# Antibody Fv substitutions against the flagellar protein FlbD

The starting design is an antibody Fv modelled against the bacterial flagellar protein FlbD. All structures and binding outcomes here come from prediction, and none has been measured.

Target sequence: MIKVTDFSNNEKYLNPDLIEKMELIPDTLLTLTSGRNIIVREGPSVIIERIVDFRKKCNEKISNPLSIPVEKRQEKEIIEKQ

Starting design: VH: QVQLQQSGPELVKPGASVKISCKASGYSSLLYIINWVKQRPGQGLEWIGRIIMISGSTNYSEKFKGKATLTADKSSSTAYMHLSSLTSVDSAVYFCARHSLDDDSPNDNPYWGQGTSVTVSS VL: DILLTQSPAILSVSPGERVSLSCRASQSVSEALHWYQQRTNGSPRPLIKYADELESGIPSRFSGSGSGTDFTLNINSVESEDIADYFCQQDYGDHSTFGAGTKLELK

In silico complex, binder last:
């Protein structure tokens, strides 16, 4: 889950896997996989940073010396989703 | 009360152009889409295109590219549709419809204008 | 463009019957499918948004279901005021389309 802020300044937590597309109009419009839209105050770069940080935290449990580097896998996943 | 008010009926000759207005009242937000829809007598609804009021960004049905041009005046909360090179097949009722851009908004009720009749007579 | 196919084209029913109107999309529109009622000489009236969300002020005899490509509008017990044309609309993404409509008739 990542934190986002709506135009009423309410904080919400969004499953980043449900974001299909981000557009700047000039605010950030998130299009969800359902076809619904939400407008948030955070810029696209901030949202991307939060997605990266979330994915890094999710992979910390598997940072075992016997596994492939987490940073390499995480970077590859982010590129494919963009 | 929230309303979409469209400009009045148009009677024009073939080859002319018209500009239909759609004024939103009752809210000051520009976080909405105006869709434009054509309906010929006794026929269904055809989507022409949409405009995002706050950005002026547009998308058109392929059928209406070159026929329709959508614009917005943000200061008056008014959307416009310009129809060019009119022929008899352009004779129809044209609706505007408002849809909130933000589905989390408490003011997300859709509204339809009353329709604008365009008659192209030879 | 995403084609919406509505069936039947015309549906004749008796008052009090339950009816189901079909809308099928040529590709997935996820939940982005909306239903409208249009009476003779009227503007379209929003009924259902996002497949199953009843619009404010719409009687509870109306309901919607579906996701992806196959959608249904139900009228639990048809009343004479329900005589109208019914249209589905998809707005998945930045383009929209309408179905050709279903004409609902009594008898």
């Amino acid at each position: 889950m990542i934190k986002v802020t709506d135009f009423s300044n309410n904080e919400k937590y969004l499953n980043p896997d449900l974001i299909e597309k981000m557009e700047l109009i000039p605010d950030t419009l998130l299009t969800l996989t359902s076809g619904r839209n939400i407008i948030v105050r955070e810029g696209p770069s901030v949202i991307i940073e939060r997605i990266v940080d979330f994915r890094k935290k999710c992979n910390e449990k598997i940072s075992n010396p016997l596994s492939i580097p987490v940073e390499k896998r995480q970077e590859k996943e982010i590129i494919e989703k963009q | 009360q929230v309303q979409l008010q469209q400009s009045g009926p148009e009677l024009v000759k073939p080859g002319a152009s018209v500009k239909i207005s759609c004024k939103a009242s009752g809210y000051s937000s520009l976080l909405y889409i105006i869709n434009w829809v054509k309906q010929r007598p006794g026929q269904g609804l055809e989507w022409i295109g949409r405009i995002i009021m706050i950005s002026g960004s547009t998308n058109y049905s392929e059928k209406f590219k070159g026929k329709a041009t959508l614009t917005a005046d943000k200061s008056s909360s008014t959307a416009y549709m310009h129809l060019s090179s009119l022929t008899s097949v352009d004779s129809a009722v044209y609706f505007c419809a408002r849809h909130s851009l933000d589905d989390d908004s408490p003011n997300d009720n859709p509204y339809w204008g009353q329709g604008t009749s365009v008659t192209v007579s030879s | 463009d995403i084609l919406l196919t509505q069936s039947p084209a015309i549906l004749s029913v008796s008052p009090g019957e339950r009816v189901s109107l079909s809308c099928r999309a040529s590709q997935s529109v996820s939940e982005a499918l909306h239903w409208y009622q249009q009476r003779t000489n009227g503007s379209p009236r929003p009924l259902i948004k996002y497949a199953d969300e009843l619009e404010s002020g719409i009687p509870s005899r109306f309901s919607g279901s579906g996701s992806g490509t196959d959608f249904t509008l139900n009228i639990n017990s048809v009343e004479s005021e329900d005589i109208a044309d019914y249209f589905c609309q998809q707005d998945y993404g930045d383009h929209s389309t309408f179905g050709a409509g279903t004409k609902l008739e009594l008898k």

Numbering is sequential along each chain. Binder residues are marked VH or VL, and unmarked residues belong to the target.

The Fv sits across a set of FlbD strands and loops. VH L31, VH I54 and VH L101 cover a nonpolar patch formed by F7, I25, P26, L29 and I39. Further along CDR-H3, VH D103 pairs with the N37 backbone and VH D104 forms a salt bridge with K12. VL lies against the stretch from T33 to R36 and reaches E20.

Each trial is compared with the template, the best design up to that point.

## Trial 1: VH S55N

VH S55, in CDR-H2, only grazes I25. With asparagine there, predicted affinity rises, and the variant becomes the template. The new side chain also just brushes I25, so the contacts do not explain the gain.

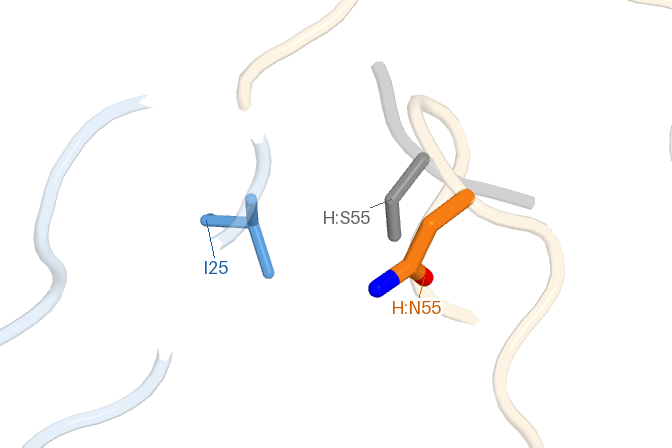
VH S55N beside I25, with the old side chain gray, the new one orange and target residues blue. In every panel, a dashed line is a polar contact in that particular model; the text goes by what most predictions agree on, which may be fewer bonds.

## Trial 2: VH D108S

VH D108, in CDR-H3, has no lasting contact with FlbD. Serine leaves predicted binding essentially unchanged, and the template stays. It makes no contact either, suggesting that this charge matters little here.

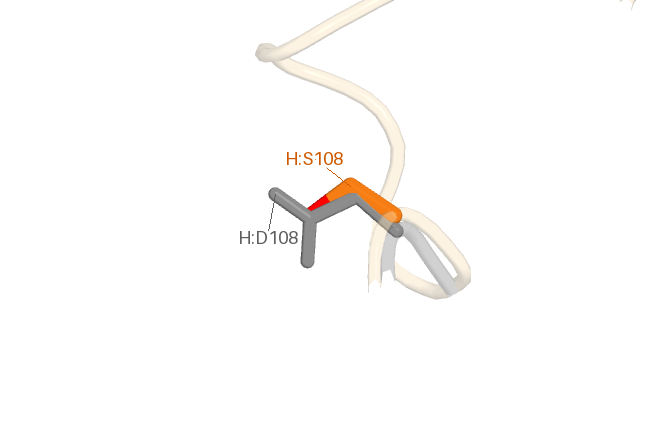
VH D108S, with no target residue near enough to draw.

## Trial 3: VH S29N, I54R, D102M and VL Y92K

VH S29 is clear of the target, VH I54 rests on I25 and P26, and VH D102 lies against I39, hydrogen-bonding to its backbone. VL Y92 hydrogen-bonds to E20 and touches G35.

The result is a large predicted gain, and all four substitutions enter the template. VH R54 keeps both contacts and adds a salt bridge with D27. VH M102 trades the hydrogen bond for packing on F7 as well as I39, plausibly a better match for this nonpolar patch. VH N29 grazes F7, VL K92 forms a salt bridge with E20, and VH L31 now reaches D27. No single substitution can take the credit.

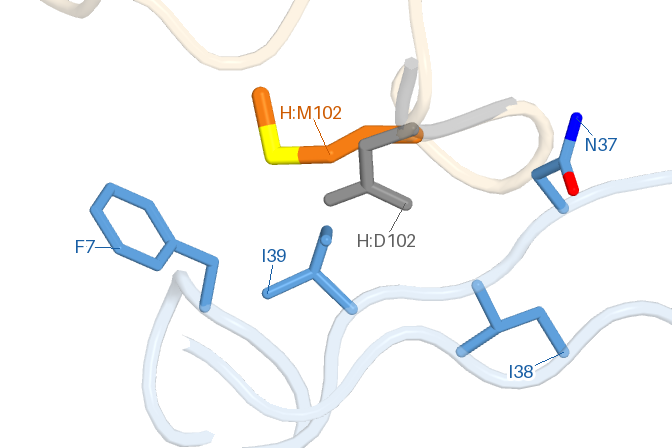
VH D102M with F7, N37, I38 and I39.

## Trial 4: VH N55S

VH N55, which now rests on I25, returns to serine. The variant is inferior by the score. Serine still contacts I25, so the cause is unclear, but asparagine has been preferred in both backgrounds.

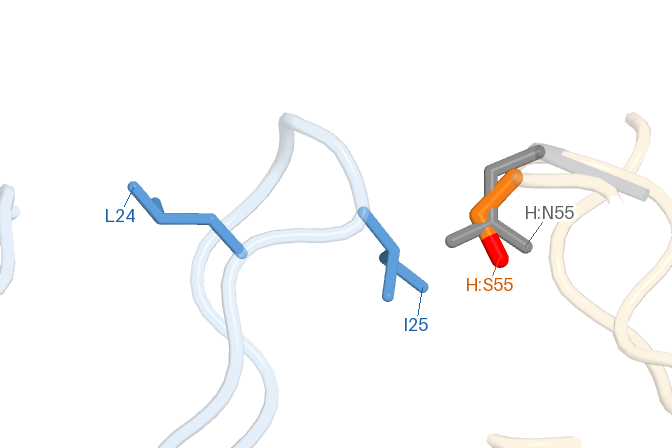
VH N55S near L24 and I25.

## Trial 5: VH R54Y, N55D and M102D

VH R54 touches I25 and P26 and pairs with D27, VH N55 leans on I25, and VH M102 covers F7 and I39. Predicted affinity falls sharply.

VH Y54 keeps the packing without the salt bridge, VH D55 hardly reaches I25, and VH D102 regains its backbone hydrogen bond but leaves F7. Removing a positive charge and adding two negative ones probably suits this partly nonpolar, partly acidic surface poorly.

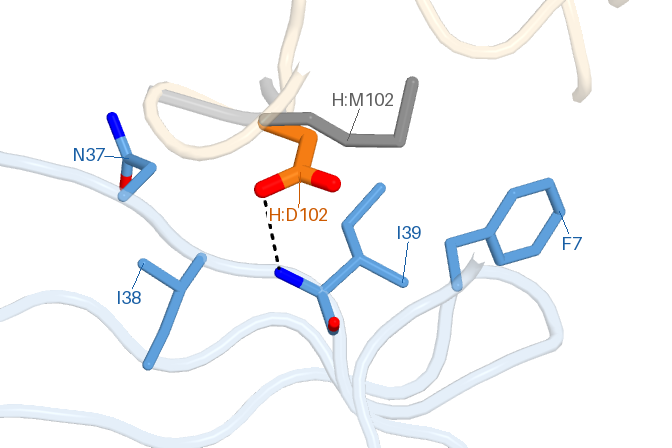
VH M102D with F7, N37, I38 and I39.

## Trial 6: VH M102L, VL S30E and VL E53W

VH M102 sits on F7 and I39. VL S30 hydrogen-bonds to the T33 backbone and touches S34, while VL E53 forms a salt bridge with R36.

Together the substitutions are predicted to weaken binding greatly. The variant cannot be placed reliably, so its contacts are unknown. Larger side chains at the two polar VL sites may be responsible, though the leucine cannot be excluded.

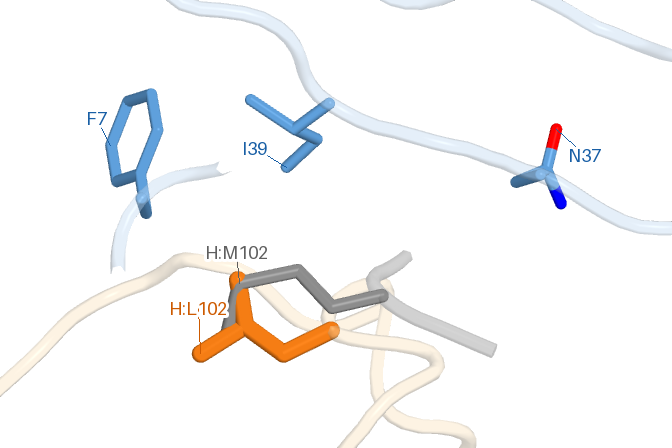
VH M102L with F7, N37 and I39.

## Trial 7: VH R54Y, VH N107D and VL D91T

Of these residues only VH R54 steadily engages the target, at I25, P26 and D27. The outcome is a predicted loss.

Tyrosine retains I25 and P26, and the other two positions remain out of contact. The D27 salt bridge disappears, as does one between VL D94 and K21. Losing the arginine is the likeliest cause, although it is not isolated here.

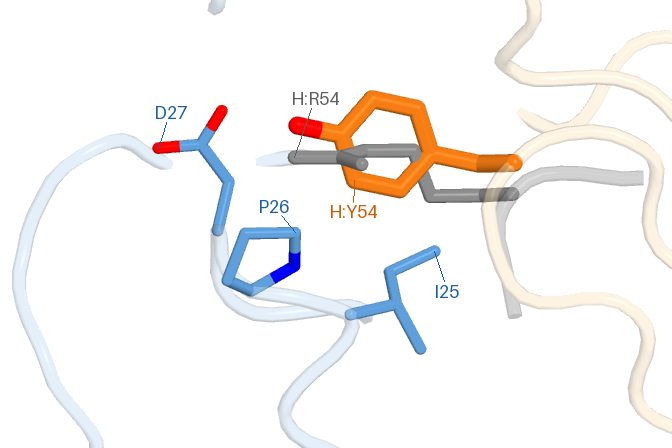
VH R54Y with I25, P26 and D27.

## Trial 8: VH H99K, VH D108S and VL K92Y

VH H99 and VH D108 make no steady target contact, and VL K92 pairs with E20. This combination is predicted to strengthen binding and becomes the template.

VL Y92 recovers its hydrogen bond to E20 and its packing on G35, where the lack of a side chain may leave room for a ring. VH K99 and VH S108 stay off the target but make CDR-H3 less negative, which could act indirectly. VH D108S alone made little difference earlier, and the individual contributions remain unresolved.

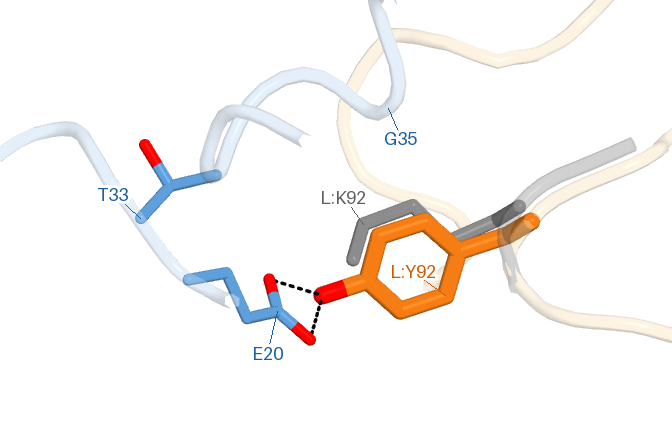
VL K92Y with E20, T33 and G35.

## Trial 9: VH R54Y, N55D, K99H and M102N

VH R54 spans I25 to D27, VH N55 touches I25, VH K99 has no partner, and VH M102 meets F7 and I39. The variant is far inferior by the score.

VH Y54 lacks the salt bridge, VH D55 leaves I25, and VH H99 remains out of contact. VH N102 stays on I39 and hydrogen-bonds to its backbone but misses F7. As in trial 5, that bond apparently cannot offset the combined losses.

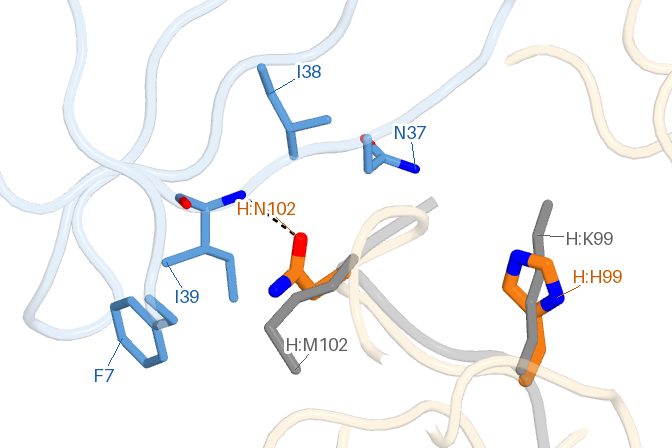
VH M102N and K99H with F7, N37, I38 and I39.

## Trial 10: VH N29I

In the template, VH N29 of CDR-H1 lies against F7. Isoleucine is predicted to diminish binding.

Although more hydrophobic, it makes no steady target contact. VH L31 also loses D27 and VH R54 loses P26, suggesting that the branched side chain shifts how these loops sit.

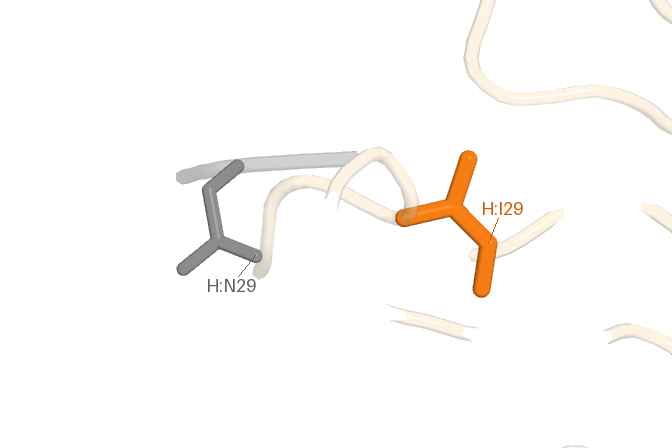
VH N29I, with the old binder laid onto the new pose and no target residue near enough to draw.

## Trial 11: VH N29I, VH D103F, VL E31L and VL Y50R

VH N29 touches F7, and VH D103 pairs with the N37 backbone while lying against R36. VL E31 binds the S34 backbone and forms a salt bridge with R36, which VL Y50 also contacts.

A large predicted loss follows, with no trustworthy pose from which to read contacts. Removing two acids near R36 and adding an arginine probably turns an attractive site into a repulsive one.

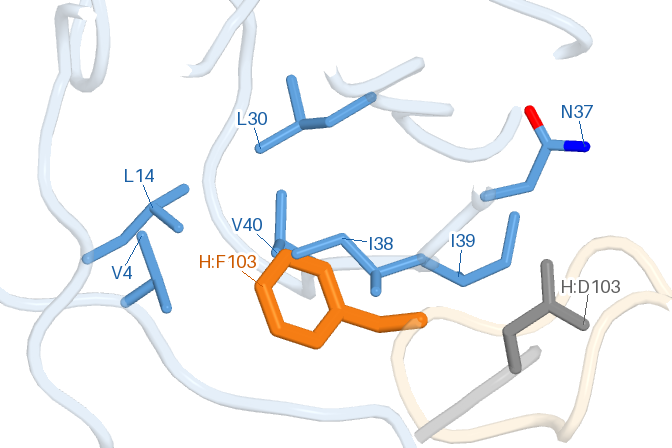
VH D103F laid onto the earlier design's pose, with V4, L14, L30, N37, I38, I39 and V40.

## Trial 12: VH I33T, R54Y, N55S and M102N

VH I33 is off the target. VH R54 contacts I25, P26 and D27, VH N55 contacts I25, and VH M102 contacts F7 and I39. Predicted affinity falls steeply.

Neither VH T33 nor VH S55 holds a contact, VH Y54 gives up D27, and VH N102 exchanges F7 for the I39 backbone bond. The resemblance to trials 5 and 9 points to VH positions 54, 55 and 102 collectively.

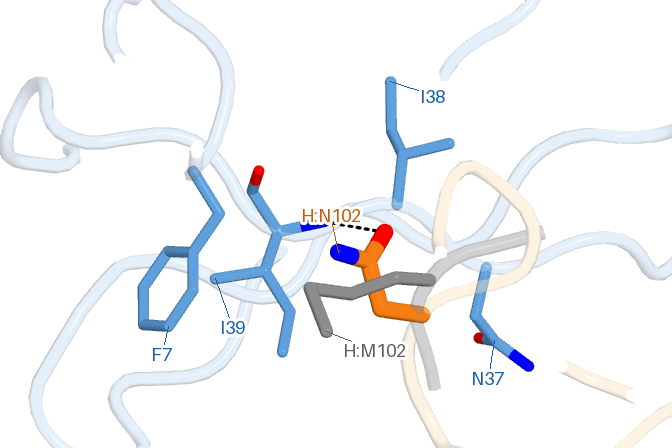
VH M102N with F7, N37, I38 and I39.

## Trial 13: VH I52P, R54K, D103E and VL Y50F

VH I52 skims I25, and VH R54 covers I25, P26 and D27. VH D103 binds the N37 backbone and, like VL Y50, rests against R36. The set is predicted to weaken binding.

VH K54 keeps P26 and the D27 salt bridge, but both it and VH P52 lose I25. VH E103 adds contacts with N37 and VL F50 stays on R36, while VL E31 loses its salt bridge to that arginine. Preserving charge may not be enough when side-chain shapes change.

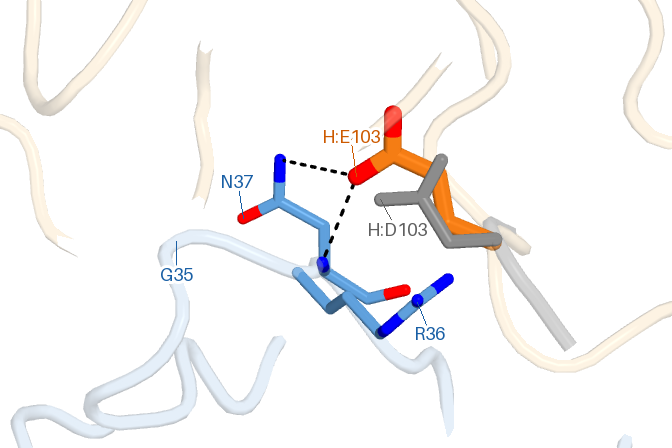
VH D103E with G35, R36 and N37.

## Trial 14: VH R54D

VH R54 lies along I25 and P26, with its charge paired to D27. Reversing that charge brings a predicted loss. Aspartate only brushes I25 and P26, and VH L31 loses D27. The short acid probably packs poorly and is repelled by D27.

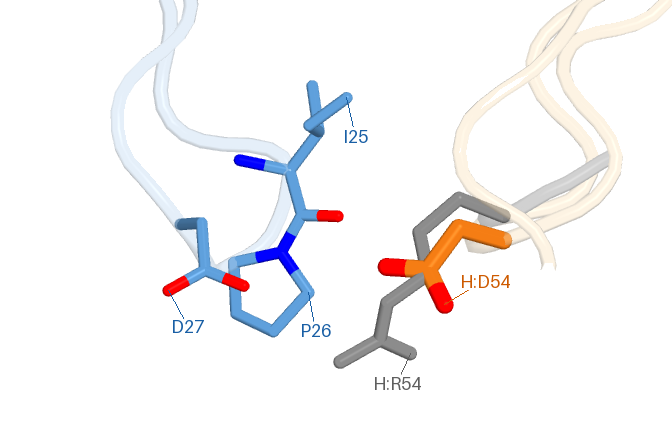
VH R54D with I25, P26 and D27.

## Trial 15: VH L31T

VH L31 sits among F7, D27 and I39. Threonine is predicted to diminish binding greatly.

It still touches F7 and I39 but no longer D27, and VH R54 loses P26. A shorter, more polar side chain likely fills this site less well. With only one residue changed, this is strong evidence for the leucine.

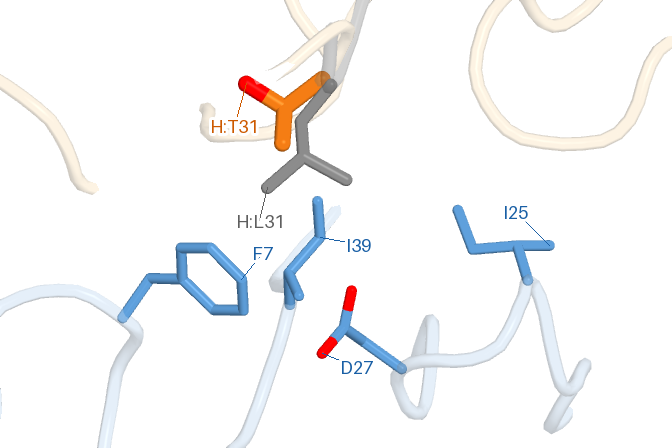
VH L31T with F7, I25, D27 and I39.

## Trial 16: VH L31V, M102R and D103T

VH L31 and VH M102 share F7 and I39, with the leucine also reaching D27. VH D103 holds the N37 backbone and touches R36. The variant proves far inferior by the score.

VH V31 falls short of D27, as threonine did. VH R102 keeps its packing and hydrogen-bonds to S8, but VH T103 loses the backbone pairing and VH D104 leaves I38. Detachment of CDR-H3 from this strand probably adds to the cost of a shorter residue at VH 31.

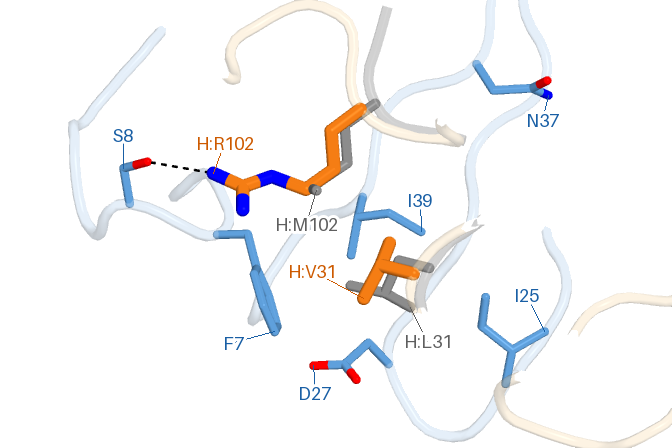
VH L31V and M102R with F7, S8, I25, D27, N37 and I39.

## Trial 17: VH L101F, VH D104I and VL Y50W

VH L101 rests on L29 and N37, and VL Y50 on R36. VH D104 pairs with K12 and touches I38, though it is close to the like-charged D6. Predicted affinity falls by a wide margin.

VH F101 additionally reaches I25 and I39, and VL W50 adds G35, but VH I104 abandons K12 and I38 and only grazes S8. VH M102 loses I39 and VH R54 loses P26. The missing salt bridge and crowding by larger rings are both plausible causes.

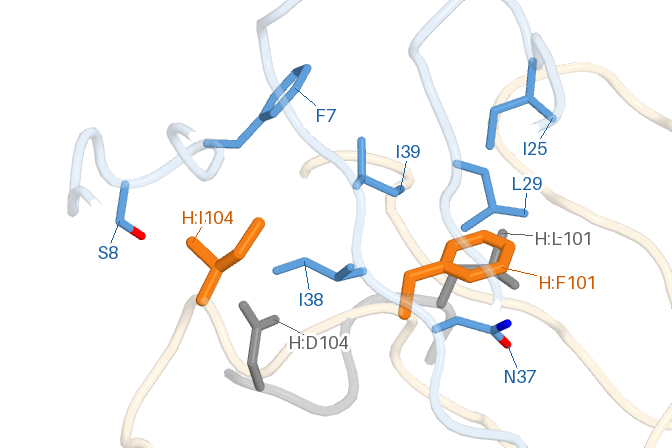
VH L101F and D104I with F7, S8, I25, L29, N37, I38 and I39.

## Trial 18: VH R54L

VH R54 packs against I25 and P26 and forms the D27 salt bridge. With leucine, the design is inferior by the score. Only the P26 contact survives at this position, while VH L31 loses D27 and VH L101 loses N37. Hydrophobicity alone seems unable to replace arginine's reach and charge.

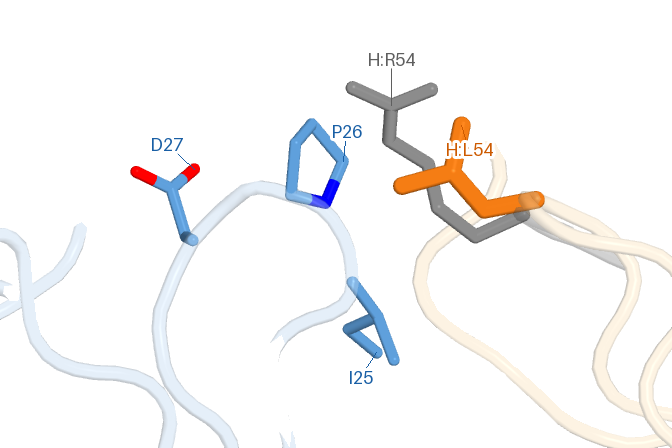
VH R54L with I25, P26 and D27.

## The best design

The best design is the template from trial 8: VH: QVQLQQSGPELVKPGASVKISCKASGYSNLLYIINWVKQRPGQGLEWIGRIIMRNGSTNYSEKFKGKATLTADKSSSTAYMHLSSLTSVDSAVYFCARKSLMDDSPNSNPYWGQGTSVTVSS VL: DILLTQSPAILSVSPGERVSLSCRASQSVSEALHWYQQRTNGSPRPLIKYADELESGIPSRFSGSGSGTDFTLNINSVESEDIADYFCQQDYGDHSTFGAGTKLELK

It carries VH S29N, I54R, S55N, H99K, D102M and D108S, with VL back at its starting sequence. It is far superior to the start by the score, and its interface is predicted with confidence.

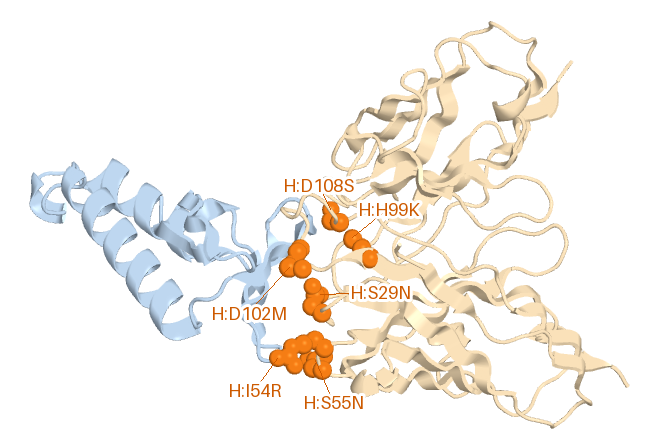
The final complex, with FlbD pale blue, the Fv pale orange and side chains that differ from the start as orange spheres.

## What FlbD wants from a binder

The predictions favor leucine at VH 31 against F7, D27 and I39, and a long, positive arginine at VH 54 that crosses I25 and P26 to reach D27. They also prefer asparagine to serine at VH 55 and to isoleucine at VH 29. Single substitutions support all four choices.

Evidence elsewhere comes from combined substitutions. It favors nonpolar VH L101 on L29 and VH M102 on F7 and I39, followed by VH D103 paired with the N37 backbone and acidic VH D104 facing K12. The favored VL surrounds R36 with the acids VL E31 and VL E53 and the ring of VL Y50. It places the small, polar VL S30 at the T33 backbone, VL Y92 at E20 and G35, and VL D94 at K21.

The predictions argue against shortening VH 31, removing the positive charge at VH 54, or stripping the acids that face R36 and K12. Extra contacts from larger side chains do not rescue the variants that lose these interactions.